User: The target is the xanthine and CO dehydrogenases maturation factor, XdhC/CoxF family, from Paracoccaceae.

Target sequence: MVVFGEGPEADGFAMLAAAAGYPVARPDRARPEEIDPRSAVVLFFHDHERELDILTAALDSDAFWIGAQGSRTAHARRCEGLQDRGVAKPAIDRVRGPIGLIPGTRDPRVLSISVLAEIIEAAR

Starting minibinder: SEEEEELEEELEEAAKRIKEKLGEDGIYLIVDILLASGQFELAEEYFRAYLNYAENSGEEEDEELVAEYARKLKAAKEALRRQQ

Computed backbone of the complex, before any changes:
């Protein structure tokens, strides 16, 4: 798992994924040559410009799962930002959002469980 | 409290969706992960929420596995208390 972001959502998810036995990396930028097809990329960011930089780079990888925390509105803005950067629609469509099995989750702990379960399901 | 009720409601919805996507094995997998992370109270609350969901929905449960995990949660809680 490659986890980006700071705060209780990012920290909680990283801890939970590590407890599940997944390798967890928390780099400062996406390095697509270091992201393989068995990797999931998860963003828990509040800064839209850094988020778009990371997503653009992650979309150059073969990660099986790429997702970013945010509302439907935030996801729509994110997709517009990627389009403005020239990212093709099939690549933009790889970005999952809202992430997790439950729309509108308020508790960070439930969000972490829900996102981890979604990634596990996708890896099957 | 209102906060506890909201958490319980979200955990029940999580358990429902996990059951739908991962099956019953997914429920127990998440319990084991929560225990491995040291979140014993959350593991208990999550499992209780699953049982409430299963009872209300009429879902069949493996009674032996339910009993096994109930004992596992109790043992983990007792081990934590002895450390305090």
């Amino acid at each position: 798992m490659v986890v980006f972001g700071e705060g209780p959502e990012a920290d909680g998810f990283a801890m939970l994924a590590a407890a599940a036995g997944y390798p967890v990396a928390r780099p400062d930028r996406a390095r697509p040559e270091e992201i393989d097809p068995r990797s999931a990329v998860v963003l828990f960011f509040h800064d839209h410009e850094r988020e778009l930089d990371i997503l653009t780079a992650a979309l150059d990888s073969d990660a099986f799962w790429i997702g970013a925390q945010g509302s439907r509105t935030a996801h729509a803005r994110r997709c517009e930002g990627l389009q403005d950067r020239g990212v093709a629609k099939p690549a933009i469509d790889r970005v999952r959002g809202p992430i997790g099995l439950i729309p509108g989750t308020r508790d960070p702990r439930v969000l972490s469980i829900s996102v981890l379960a979604e990634i596990i399901e996708a890896a099957r | 409290s209102e906060e506890e009720e909201e958490l319980e409601e979200e955990l029940e919805e999580a358990a429902k969706r996990i059951k739908e996507k991962l099956g019953e094995d997914g429920i127990y997998l998440i319990v084991d992960i929560l225990l491995a992370s040291g979140q014993f109270e959350l593991a208990e609350e999550y499992f209780r929420a699953y049982l409430n969901y299963a009872e209300n929905s009429g879902e069949e449960e493996d009674e032996e596995l339910v009993a096994e995990y109930a004992r596992k949660l109790k043992a983990a809680k007792e081990a934590l208390r002895r450390q305090q």

Model: All structures and outcomes here are computed predictions, not laboratory measurements.

User: What happens in the binder with Glu10 to Asp, Ile18 to Trp, Lys21 to Phe and Ala36 to Trp?

Model: Computed binding falls sharply. In the starting design, Glu10 on the first helix forms a salt bridge with the target's Arg106 and hydrogen bonds to the backbone of Arg106 and Asp107. Ile18, Lys21 and Ala36 lie against target Ala117, Leu101 and Ala19. The variant has no reliable placement, so short reach from Asp and crowding by the rings are only possibilities.

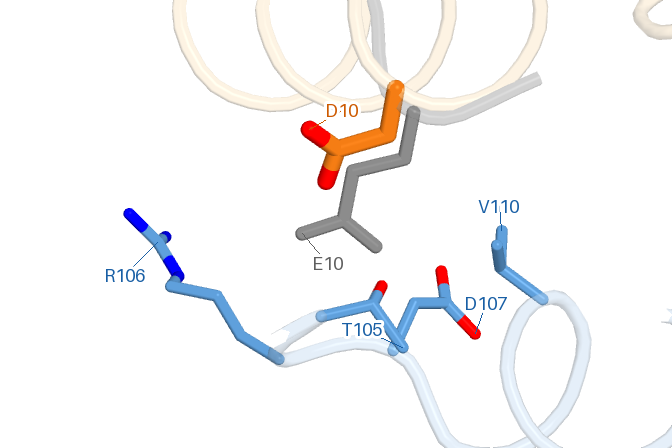
Binder Glu10 to Asp beside Arg106 and Asp107, with the old side chain gray, the new one orange and target residues blue. Dashes in these pictures mark polar contacts in a single prediction; the text follows the consensus of the predictions, so the two can differ.

User: What about Glu10 to Gln with Ile18 to Ala?

Model: This brings a large drop in computed binding. Neutral Gln still touches the target's Val110 but loses the salt bridge and backbone hydrogen bonds, while little Ala no longer reaches target Ala117. Either loss could matter.

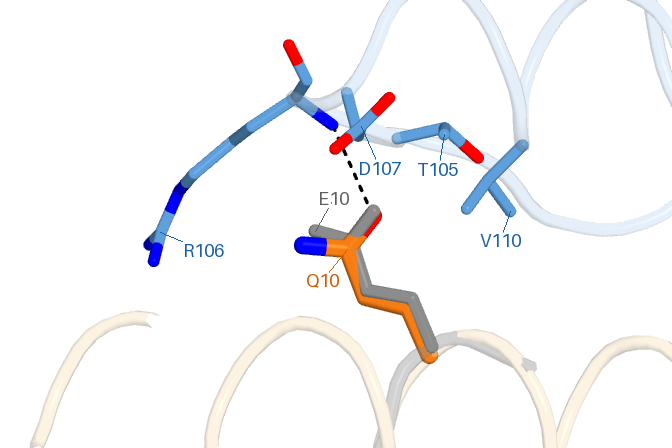
Binder Glu10 to Gln near target Arg106, Asp107 and Val110.

User: And Leu7 to Ala with Leu22 to Tyr?

Model: Computed binding goes far down. The leucines hold opposite ends of the first helix, Leu7 against target Asp107 and Arg109, and Leu22 against Ala117, Ile120, Glu121 and Arg124. Disturbing both may loosen it, but the variant's position is too uncertain to tell.

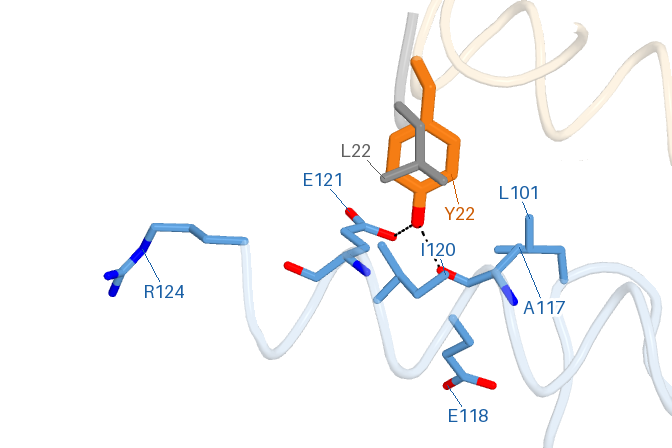
Binder Leu22 to Tyr near target Ala117, Ile120, Glu121 and Arg124.

User: How do Arg17 to Tyr, Leu22 to Val, Ala36 to Ile and Gln39 to Tyr fare?

Model: They lower computed binding steeply. Arg17 originally hydrogen bonds to the backbone of target Leu101, and Gln39, in a binder loop, rests on target Met15. No dependable complex emerges, so none of the four can be singled out.

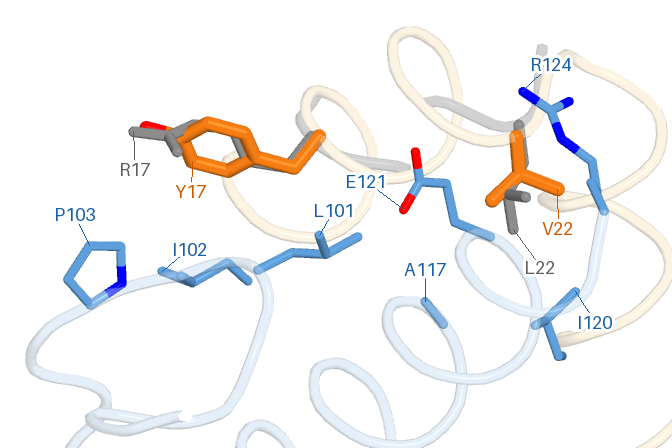
Binder Leu22 to Val and Arg17 to Tyr near target Leu101, Ala117 and Ile120.

User: What comes of Glu6 to Asp and Leu34 to Ser?

Model: Computed binding goes down. Asp6 gains a salt bridge with the target's Arg106, but on the second helix, small polar Ser only grazes target Ile113, which Leu34 covered. Binder Gln39 also leaves Met15. The lost hydrophobic packing plausibly outweighs the new charge pair.

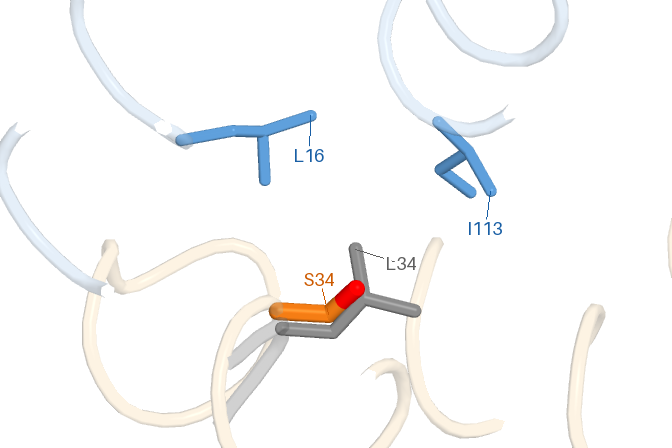
Binder Leu34 to Ser near target Leu16 and Ile113.

User: What about Glu10 to Met with Leu34 to Phe?

Model: Down goes computed binding, by a wide margin. Phe keeps contact with the target's Ile113, but Met cannot reproduce the carboxylate's bonds to the Arg106 loop. Nearby, binder Leu7 and Leu11 lose target Asp107 and Val110, suggesting that this end of the helix loosens.

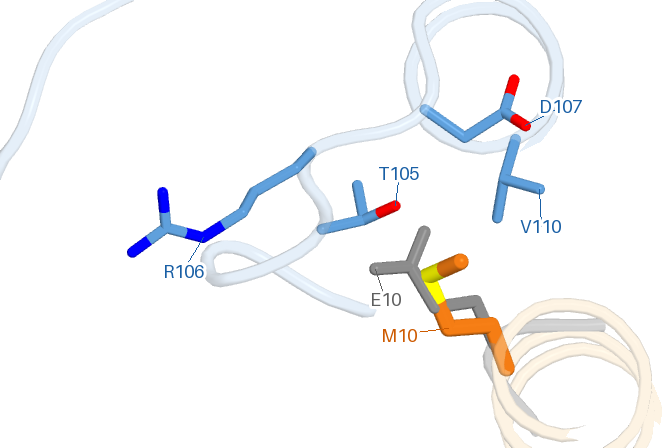
Binder Glu10 to Met near target Arg106, Asp107 and Val110.

User: And Ala14 to Leu with Leu22 to Tyr?

Model: Computed binding drops heavily. Leu14, midway along the first helix, reaches target Ile102, Val110, Ile113 and Ser114, where Ala hardly touched. Tyr22 hydrogen bonds to the backbone of Ala117 but gives up Ile120 and Arg124, and binder Leu29 loses Ile120 too. The extra bulk may spoil the fit.

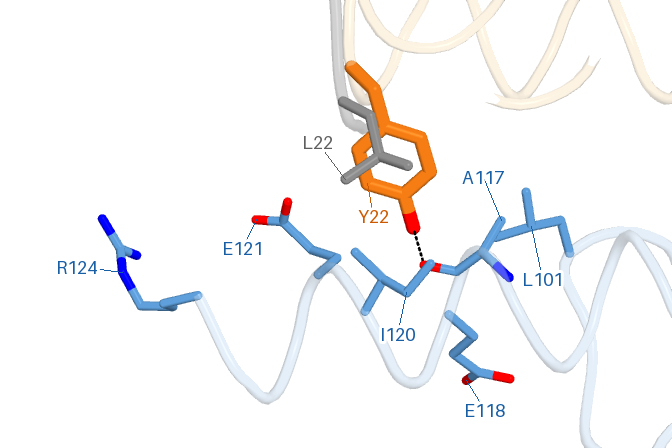
Binder Leu22 to Tyr near target Ala117, Ile120 and Arg124.

User: What do Glu2 to Gly and Leu34 to Ile do?

Model: Computed binding goes up, and this becomes the working design. Position 2 has no lasting target contact either way. Ile34 stays on the target's Ile113, where its branched hydrophobic shape may fit better. The contacts don't explain the gain, which comes even as binder Glu10 loses its salt bridge.

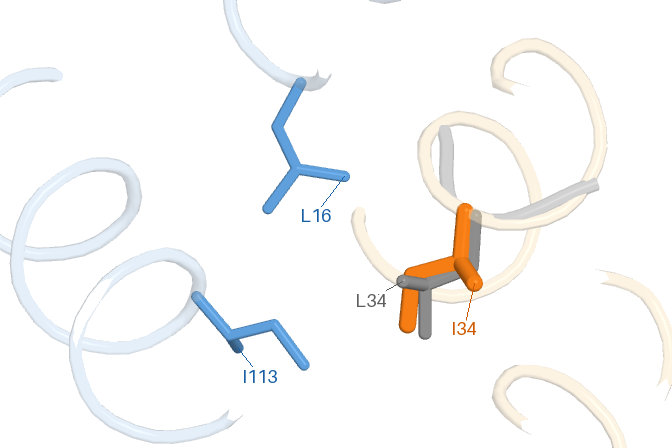
Binder Leu34 to Ile near target Leu16 and Ile113.

User: How about Leu22 to Phe with Gln39 to Asn?

Model: The pair sends computed binding down from the working design. Phe keeps Leu's packing partners, and binder Lys21 gains a salt bridge with target Glu121. However, the shorter Asn loses target Met15 and binder Ala36 leaves Ala19, which may account for the decline.

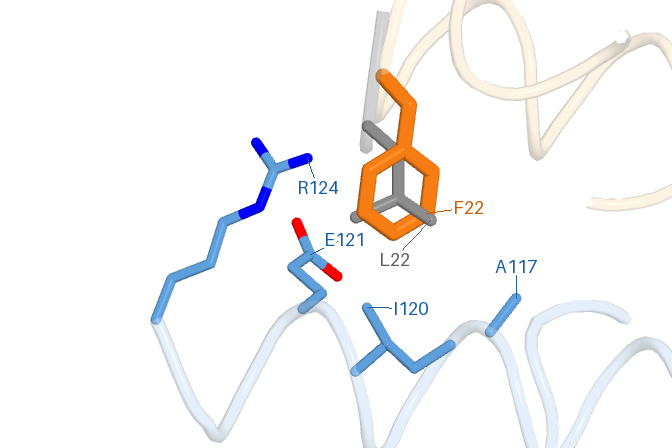
Binder Leu22 to Phe near target Ala117, Ile120, Glu121 and Arg124.

User: What follows from Ser37 to Ala and Phe40 to Pro?

Model: Computed binding rises, so both join the working design. Ser37, on the second helix, only brushed the target, whereas nonpolar Ala settles against target Met15 as binder Gln39 moves off it. Position 40 has no steady contact, though Pro might stabilize the start of the third helix. Either replacement could be responsible.

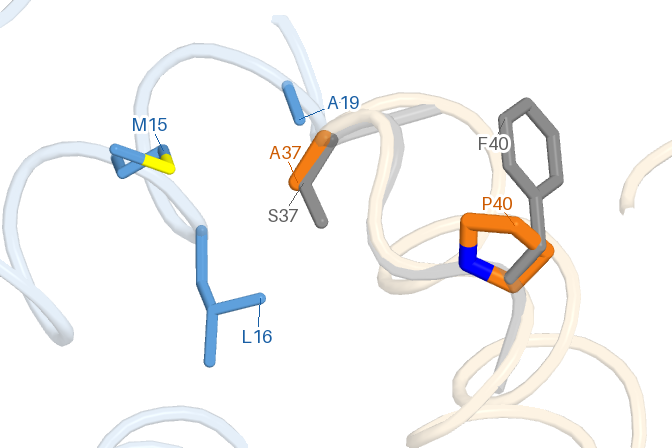
Binder Ser37 to Ala and Phe40 to Pro near target Met15, Leu16 and Ala19.

User: And Ala37 to Phe with Gln39 to Ile?

Model: There is a steep fall in computed binding. Ala37 sits against the target's Met15, with Gln39 skimming Met15 and Leu16. A ring may be too large here, but the variant has no trustworthy pose to confirm that.

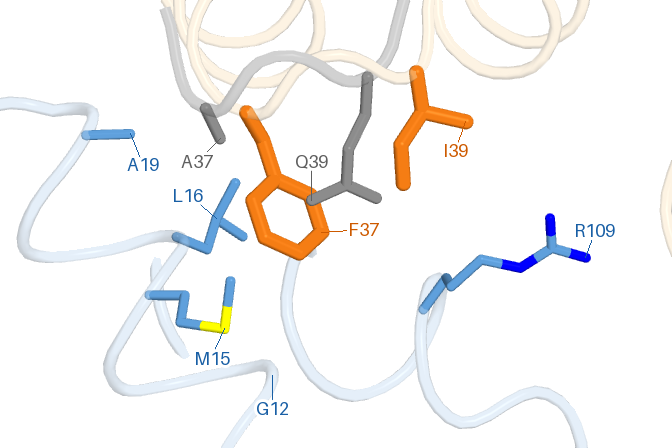
Binder Ala37 to Phe and Gln39 to Ile near target Met15, Leu16 and Ala19.

User: What about Arg17 to Leu, Leu22 to Ala, Leu29 to Met and Ile33 to Leu?

Model: Computed binding sinks far below the working design's. Arg17 contacts target Leu101, Leu22 and Leu29 share Ile120, and Ile33 nestles among Leu16, Ala20 and Leu116. Reshaping so much hydrophobic packing could unseat the binder, though no clear placement shows how.

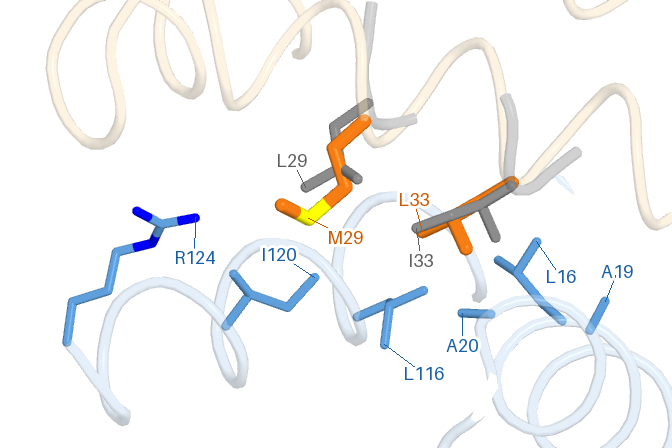
Binder Ile33 to Leu and Leu29 to Met near target Leu16, Ala20, Leu116 and Ile120.

User: How do Ala14 to Val, Arg17 to Lys, Lys21 to Arg and Ile27 to Val fare?

Model: They push computed binding up, and all four enter the working design. Val14 packs against target Val110 and Ser114, apparently filling space that Ala left. Lys17 adds Ile102 to its Leu101 contact, and Arg21 trades Leu101 for a salt bridge with Glu121. Position 27 stays off the interface. Binder Leu29 and Ala36 lose contacts, and the gain cannot be assigned to one replacement.

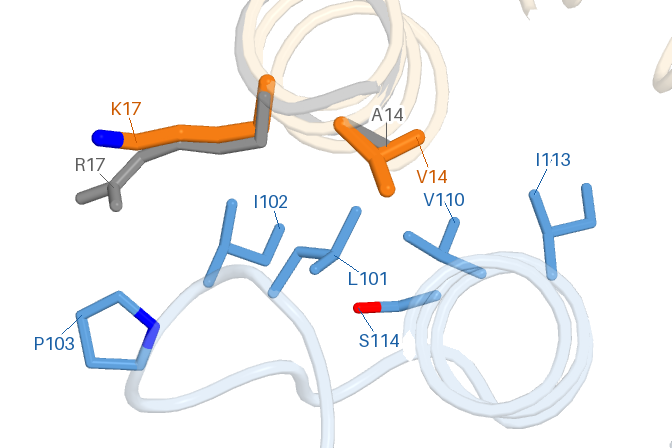
Binder Ala14 to Val and Arg17 to Lys near target Leu101, Ile102, Val110 and Ser114.

User: What happens with Leu22 to Ile and Gly26 to Glu?

Model: Computed binding stays about level, and the working design stands. Ile22 keeps target Ala117 and Glu121 but loses Ile120 and Arg124, while Glu26 on the second helix forms a new salt bridge with Arg124. These may cancel out.

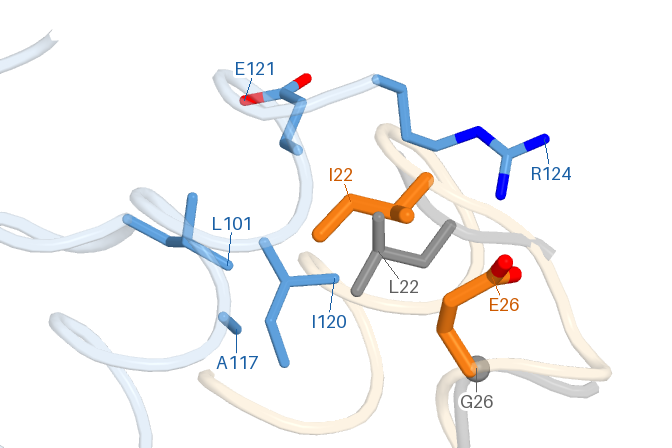
Binder Leu22 to Ile and Gly26 to Glu near target Ala117, Ile120 and Arg124.

User: And Leu22 to Ile with Ile30 to Met?

Model: Computed binding hardly moves, so neither is kept. Ile22 again packs less widely, though its backbone hydrogen bonds to target Arg124. The longer Met30, on the second helix, lies against target Ile113, Leu116 and Ala117, where Ile made only glancing contact, perhaps compensating.

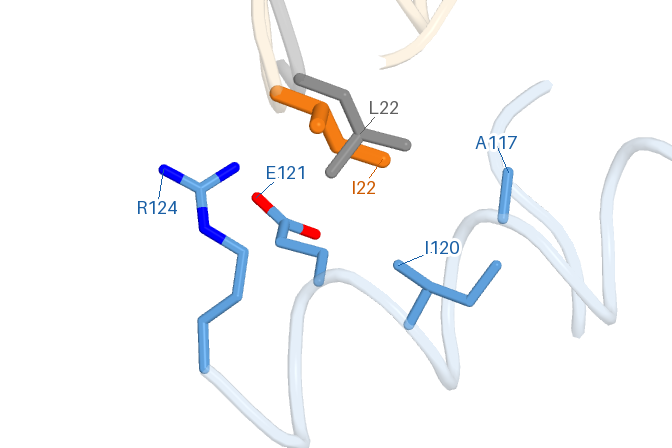
Binder Leu22 to Ile near target Ala117, Ile120, Glu121 and Arg124.

User: What about Ile30 to Met with Tyr46 to Phe?

Model: This leaves computed binding essentially unchanged, and the working design stays. Met30 makes the same contacts, and Phe46 on the third helix just reaches target Ile113, but binder Leu22 loses Ile120. Added hydrophobic contact here brings no evident net benefit.

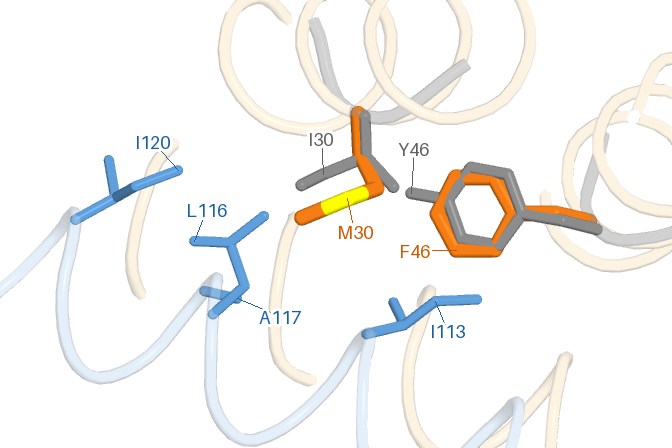
Binder Ile30 to Met and Tyr46 to Phe near target Ile113, Leu116 and Ala117.

User: Which design is best overall?

Model: It is the working design, carrying Gly2, Val14, Lys17, Arg21, Val27, Ile34, Ala37 and Pro40. Its computed binding is far above the start's, and its interface is confidently predicted.

Final sequence: SGEEEELEEELEEVAKKIKERLGEDGVYLIVDIILAAGQPELAEEYFRAYLNYAENSGEEEDEELVAEYARKLKAAKEALRRQQ

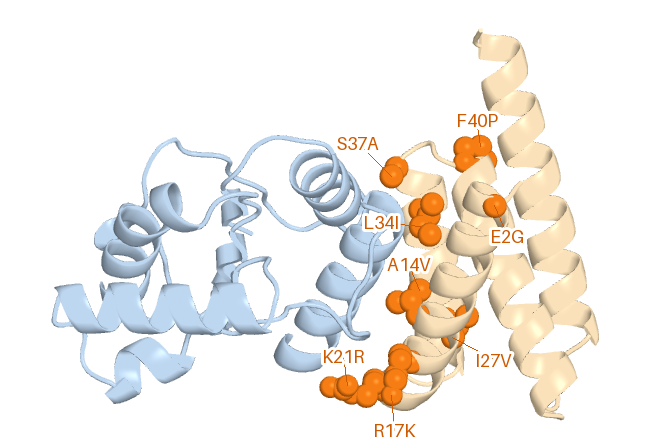
The final complex, with the target pale blue, the binder pale orange and side chains that differ from the start as orange spheres.

User: What does this target want from a binder?

Model: The predictions favor modest hydrophobic side chains along the target helix running from Arg109 to Glu121. Binder Leu11 and Val14 meet Val110, Ile34 and Leu42 meet Ile113, Ile18 meets Ala117, and Leu22 meets Ala117 and Ile120. Binder Ile33 also covers target Leu16, Ala20 and Leu116.

Around that core, they favor binder Glu10 hydrogen bonding to the backbone of target Arg106 and Asp107, with Leu7 alongside. Long basic side chains suit binder positions 17 and 21, with Lys lying across target Leu101 and Ile102 and Arg pairing with Glu121.

Computed binding goes down in designs that replace Glu10, put a ring or a smaller residue at 22, place Ser at 34 or add aromatic bulk at 36 or 37. These look best avoided, although each comes with other replacements. An extra salt bridge or broader packing does not guarantee a predicted gain.